# Nanobody variants against Lactococcus mannose-6-phosphate isomerase

The target was a Lactococcus mannose-6-phosphate isomerase of the cupin superfamily, possibly a single domain of the full protein.

Target sequence: MTLDNDAIEITRQTSAISVTKSSGTQVAYYLYPEFEIHVNILPAGVVQDWHKHVQLDENVIVTSGEITVEYMENGHVSSQIVQENDVLRVKRSIHRLLNQSSEPAQFIVFRFVPTSQEQSELMKQDKVDCENEIK

The site lay mostly on β-strands, taking in target residues I17 to K21, Y29, L31, E36, H38 and R111. Helical S15 and loop residues such as A16 and S22 bordered it.

Starting nanobody (VHH) sequence: QLQLVESGGGLVQAGGSLRLSCTASGSADLMGWFRQGPGKEREFVAYINTKSGKTYYADSVKGRFTISRDNAKNTLYLQMNSLKSEDTAVYYCAAFSADDFDNRVWGKGTRVTVSS

Structure prediction before any mutation:
């Protein structure tokens, strides 16, 4: 779909698939063929279920407040706080997210199925200067 | 446990219309349609929130497709108008709860072929 034309695409917040979970967690889903973006507002005290991902690379950036990640490590449950502007990569861990603070937390999830190849050099050299194409 | 059975696929000429149905064995908070064209990834088409009735559409189908639900028959519909060859795909009904978006239940799919 989007890979077949060069036009910019804006998904307005009002067009995102929005839900309120039974916990009070609010989620807006932006679904594309290549990746997904989920915008979450996690109320104070809410604990998500334990889970893991088999193929997805899921990345979380905290945009307001803080969350706690609990995860299995060497047969034990470990815990770390993820603060505003931190990035959490969950990889293949068994984990859950929770808000142990007294305020709502907002975070954005970026998820995709990664390629098997390193892309950093391509990403560093992909930009083309187009100032001469404008007047 | 939730089972979804699609129907209504077939061959249709470009510019034509077709209505897909999906009968569910139970209820879900969100129901919708995905499609997979030849050589492409499965992509979002439309969803409906079954409680609020709010609908969501992919840009490629806005204005042409309409999602609706018959609560008495527990049946989801996709009305497809102004069909294009690019709409050729297997269409899958999907359902999930608001609490578990990733645990989506899928039907077996119904094939739509748009001939020009």
């Amino acid at each position: 779909m989007t890979l077949d034309n060069d036009a910019i695409e804006i998904t307005r917040q009002t067009s995102a698939i929005s839900v309120t979970k039974s916990s009070g967690t609010q989620v807006a889903y932006y679904l594309y063929p290549e990746f997904e973006i989920h915008v979450n507002i996690l109320p104070a005290g809410v604990v998500q279920d334990w889970h893991k991902h088999v193929q997805l690379d899921e990345n979380v950036i905290v945009t307001s407040g803080e969350i706690t990640v609990e995860y299995m490590e060497n047969g034990h449950v470990s815990s770390q706080i993820v603060q505003e502007n931190d990035v959490l990569r969950v990889k293949r861990s068994i984990h859950r997210l929770l808000n142990q603070s007294s305020e709502p937390a907002q975070f954005i999830v970026f998820r995709f199925v990664p390629t098997s190849q390193e892309q950093s050099e391509l990403m560093k050299q992909d930009k083309v200067d187009c100032e001469n194409e404008i007047k | 446990q939730l089972q979804l059975v699609e129907s209504g696929g077939g061959l249709v000429q470009a510019g034509g219309s077709l209505r897909l149905s999906c009968t569910a064995s139970g209820s879900a908070d969100l129901m919708g349609w995905f499609r997979q064209g030849p050589g492409k990834e499965r992509e979002f088409v439309a969803y409906i929130n079954t409680k609020s009735g709010k609908t969501y559409y992919a840009d490629s189908v806005k204005g042409r497709f309409t999602i609706s639900r018959d609560n008495a028959k527990n049946t989801l519909y996709l009305q497809m108008n102004s069909l294009k060859s690019e709409d050729t795909a297997v269409y899958y009904c999907a359902a999930f709860s608001a609490d578990d978006f990733d645990n989506r239940v899928w039907g077996k799919g119904t094939r739509v072929t748009v001939s020009s």

Residues are numbered sequentially along each chain, not by an antibody scheme. All structures and binding effects described here were inferred by computation rather than measured. Each step was made on the baseline, the best design up to that point, and compared with it.

## Step 1: F101L

F101L reduced predicted binding. The binder's F101 had rested against target Y29 and L31, and with leucine there the complex could not be modelled confidently. Leucine is still hydrophobic, so the ring's size or flat face probably mattered.

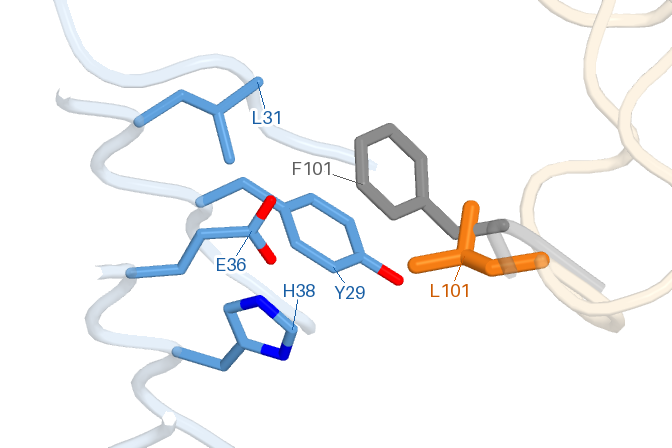
F101L laid onto the baseline pose near target Y29, L31, E36 and H38, with the old side chain gray, the new one orange and target residues blue. Only one of the repeated predictions is pictured each time, with dashes for its possible hydrogen bonds; the text counts only contacts that most of the models share.

## Step 2: Y56P/A98L

The pair Y56P/A98L was expected to hurt. Binder Y56 had packed against target A16 and I17 and hydrogen-bonded to the S18 backbone, while binder A98 only grazed target V19, T20 and K21. No reliable pose emerged. Proline lacks tyrosine's aromatic ring and hydroxyl, and leucine may have crowded the target strand, but the two effects were not separated.

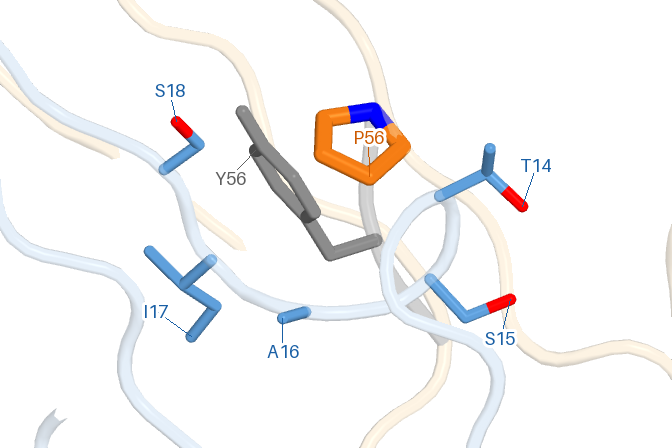
Y56P beside target residues T14 to S18.

## Step 3: L30R/Y47N

Predicted binding fell with L30R/Y47N. The binder's L30 and Y47 had covered target V19 and I17, respectively, and the variant's placement was uncertain. A charged arginine and a small polar asparagine were probably poor partners for these aliphatic side chains.

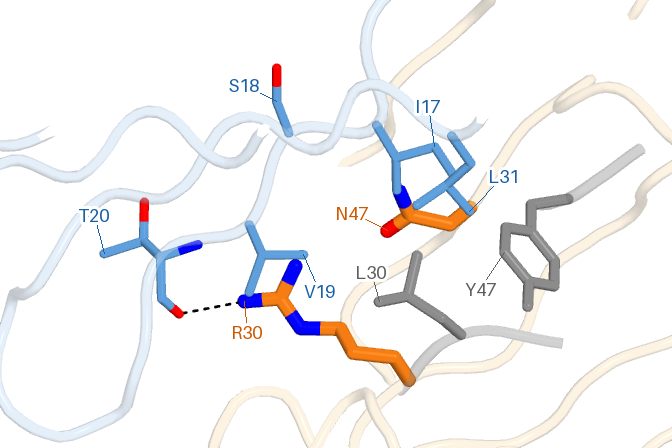
L30R and Y47N with target I17 to T20 and L31.

## Step 4: F101R

With F101R, predicted binding was reduced. The mutation removed the ring that had met target Y29 and L31, and left no trustworthy pose. Arginine might in principle pair with target E36, but the hydrophobic patch and the target's nearby R111 may have disfavored a flexible cation.

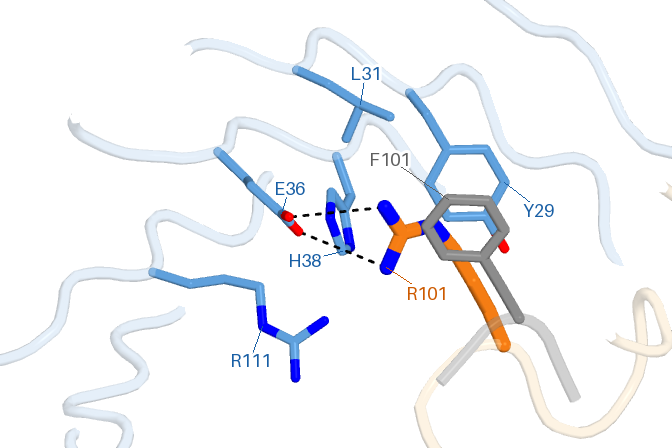
F101R among target Y29, L31, E36, H38 and R111.

## Step 5: Y47N

Y47N alone also lowered predicted binding. The tyrosine had lain against target I17, whereas the asparagine variant could not be placed reliably. Asparagine was probably too short and polar to cover the isoleucine, which could account for at least part of the loss in step 3.

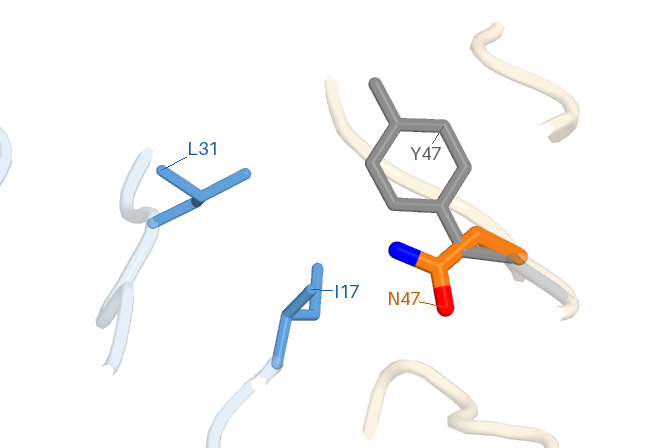
Y47N laid onto the baseline pose, with target I17 and L31.

## Step 6: Y56V/D99Y

Y56V/D99Y was expected to hurt binding. Binder Y56 had contacted target A16 to S18, and binder D99 had hydrogen-bonded to both the backbone and side chain of target S22. The variant had no well-defined binding mode. Valine's short reach or the loss of the carboxylate could each have been responsible.

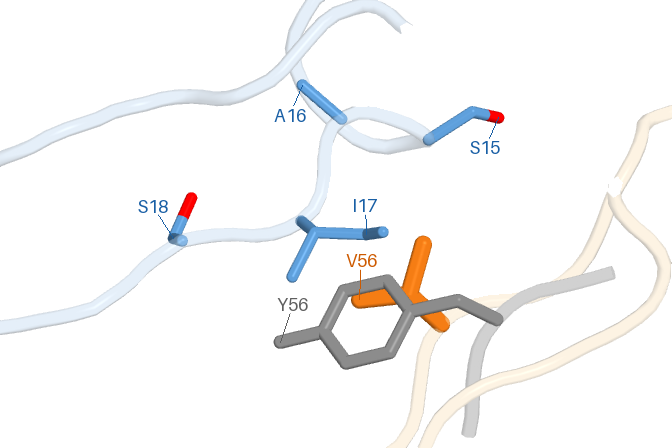
Y56V next to target residues S15 to S18.

## Step 7: D99I

D99I reduced predicted binding. An isoleucine side chain cannot accept the hydrogen bonds that aspartate had received from target S22, and no dependable complex was modelled. This suggested that D99 served as a polar anchor on the loop.

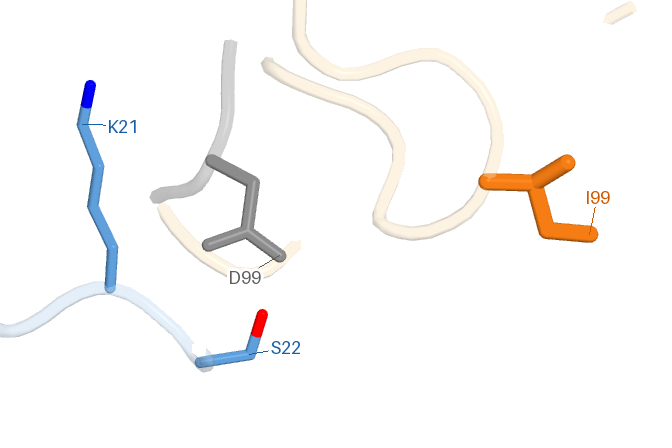
D99I superimposed on the baseline pose, with target K21 and S22.

## Step 8: D102K

The charge reversal D102K weakened predicted binding. Binder D102 had formed a salt bridge with target R111. The new arrangement was uncertain, but lysine would presumably have turned that attraction into repulsion. The starting design remained the baseline.

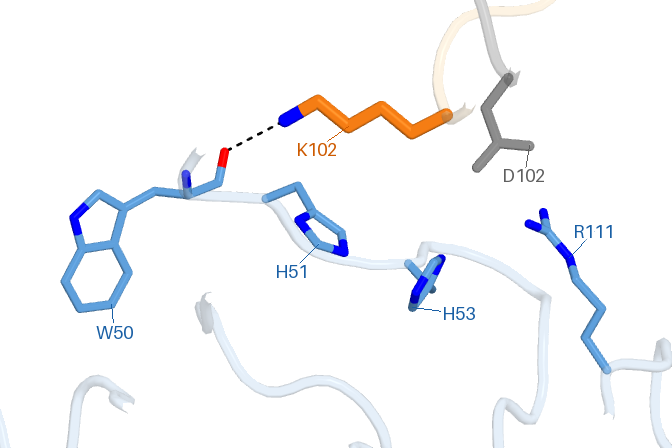
D102K with target W50, H51, H53 and R111.

## Step 9: L30F

L30F improved predicted binding and was carried forward. Like leucine, phenylalanine packed against target V19, and its broader surface may have filled the space more fully. Elsewhere, binder F96 gained contact with V19 and binder D59 formed a hydrogen bond to target S15, while binder Y56 lost its packing on target A16.

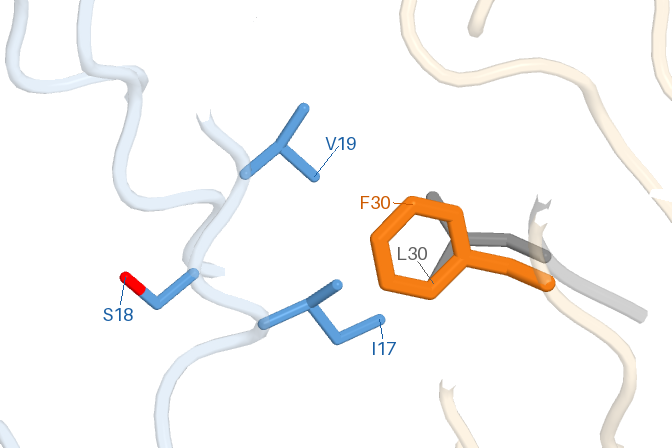
L30F beside target I17, S18 and V19.

## Step 10: D102Q

Predicted binding dropped sharply with D102Q, so the L30F design stayed the baseline. Binder D102 had paired with target R111 while sitting close to the like-charged target E36. Neutral glutamine would remove both the attraction and the repulsion, and it yielded no credible pose. Together with D102K, this implied that the salt bridge outweighed the cost of an acidic neighbor.

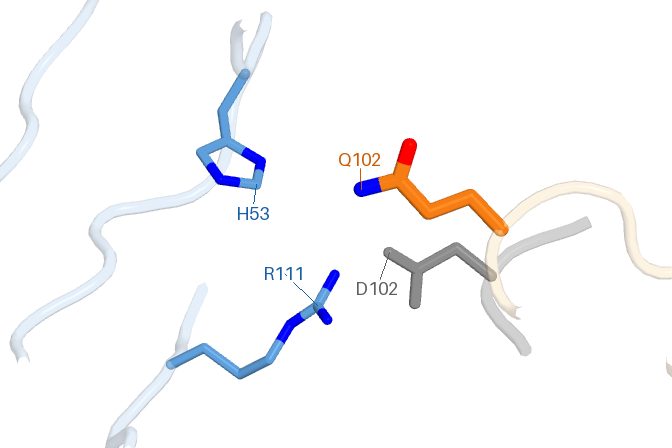
D102Q with target H53 and R111.

## Step 11: F101Y

F101Y was expected to help greatly, and the baseline became L30F/F101Y. The ring kept its contact with target Y29, exchanged L31 for E36 and H38, and gained a hydrogen bond to E36. Tyrosine probably suited this partly polar surface because it added a hydroxyl donor while preserving aromatic packing.

Other contacts adjusted too. Binder F30 reached target I17, binder Y56 packed on target A16 instead of S18, and binder D102 no longer sat close to E36. The hydrogen bond from binder D59 to target S15 was lost.

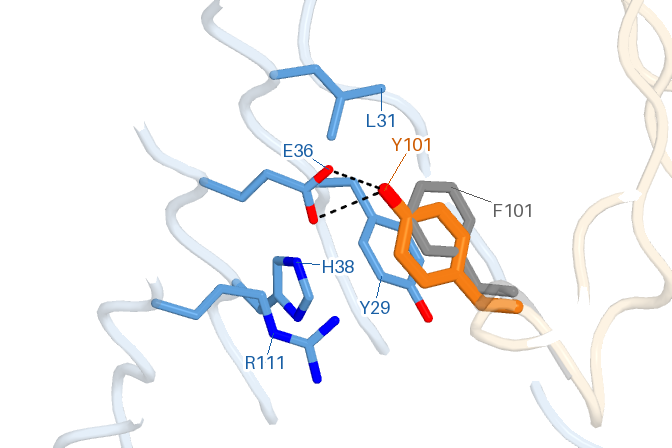
F101Y among target Y29, L31, E36, H38 and R111.

## Step 12: D99L/R104K

D99L/R104K greatly reduced predicted binding and was not kept. Binder D99 had hydrogen-bonded to target S22, and binder R104 had formed a salt bridge with target E36. The variant could not be positioned with confidence. Lysine preserves the positive charge, whereas leucine removes the carboxylate much as D99I did, so D99L was the likelier cause, although it was not tested alone.

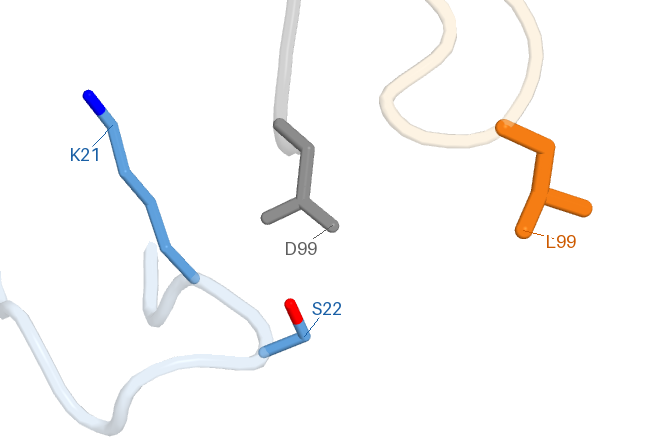
D99L laid onto the baseline pose, with target K21 and S22.

## Step 13: F30N

A large fall in predicted binding followed F30N, and the baseline stood. The phenylalanine had spanned target I17 and V19, while asparagine gave no convincing complex. As at binder position 47, a small amide seemed a poor cover for the strand's hydrophobic face.

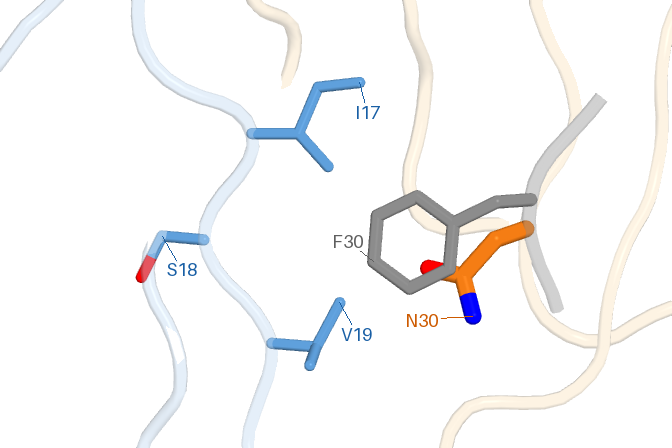
F30N beside target I17, S18 and V19.

## Step 14: F30Y/Y101M

F30Y/Y101M was expected to hurt substantially and was set aside. Binder Y30 retained target V19 but not I17. Binder M101 retained target Y29 but lost the packing on E36 and H38, along with the hydrogen bond to E36.

The pose also shifted. Binder Y56 came off target A16 and I17, while the binder's Y47 gained a hydrogen bond to the target's S18 backbone, and its F96 and A98 packed on I17 and V19, respectively. These gains evidently did not compensate. Losing the ring at 101 fit the earlier pattern, but neither mutation was isolated.

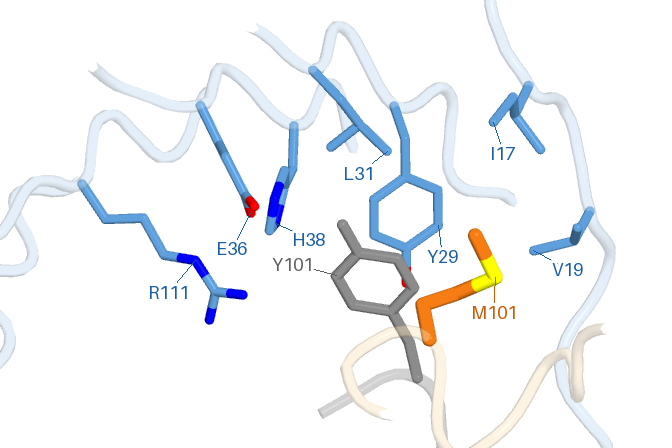
Y101M with target I17, V19, Y29, L31, E36, H38 and R111.

## Step 15: Y47M/R104Y

Predicted binding improved with Y47M/R104Y, and both mutations were kept. Binder M47 packed against target I17 as tyrosine had, suggesting that a long hydrophobic side chain was sufficient there. Binder position 104 gave up its salt bridge with target E36, and the new tyrosine only brushed target L31. These contacts did not explain the gain, and neither mutation could be credited alone.

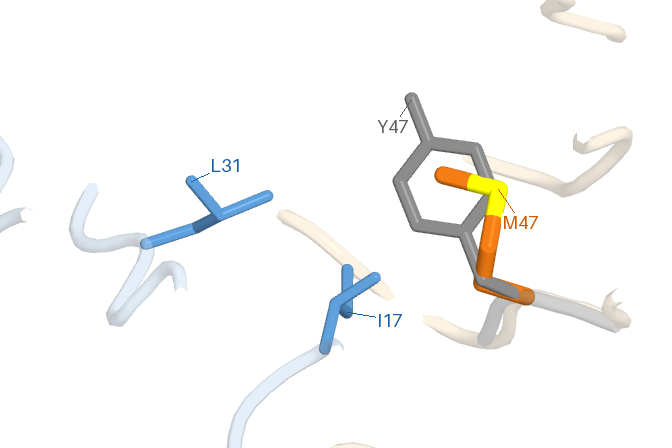
Y47M with target I17 and L31.

## The resulting design: L30F/Y47M/F101Y/R104Y

The best design overall carried L30F/Y47M/F101Y/R104Y. Its predicted binding was greatly improved over the start, and its interface was modelled with confidence.

Final sequence: QLQLVESGGGLVQAGGSLRLSCTASGSADFMGWFRQGPGKEREFVAMINTKSGKTYYADSVKGRFTISRDNAKNTLYLQMNSLKSEDTAVYYCAAFSADDYDNYVWGKGTRVTVSS

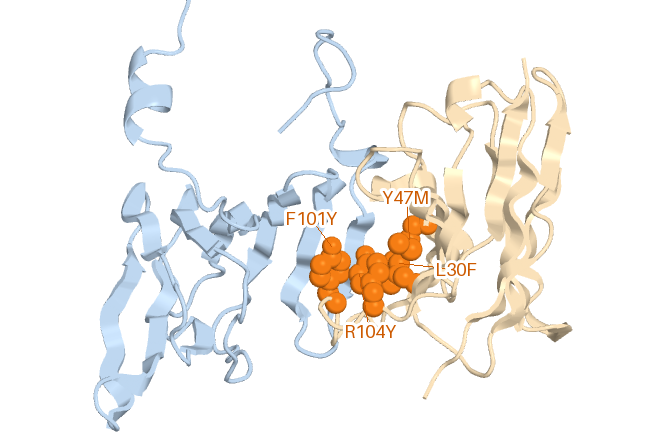
The final complex, with the target pale blue, the binder pale orange and the side chains of L30F/Y47M/F101Y/R104Y as orange spheres.

## What this target wants from a binder

The predictions favored hydrophobic cover over target I17, V19 and L31, supplied in the final model by binder F30, F34, F44, M47, Y56 and F96. Phenylalanine was preferred to leucine at 30, and either tyrosine or methionine could cover I17 from position 47. At binder position 101 they favored an aromatic ring, especially tyrosine, which lay against target Y29 and H38 and hydrogen-bonded to E36.

Aspartate was favored at binder positions 99 and 102, for hydrogen bonds to target S22 and a salt bridge with target R111. The salt bridge from binder R104 was dispensable, at least when R104Y accompanied Y47M. Binder K40, E41 and K62 also met target D4, P33 and S15, respectively, but were never varied.

The predictions argued against asparagine at binder position 30 or 47, non-aromatic residues at 101, hydrophobic replacements at 99, and neutralizing or reversing the charge at 102. Replacing Y56 also looked unfavorable, though it was only tried alongside other mutations.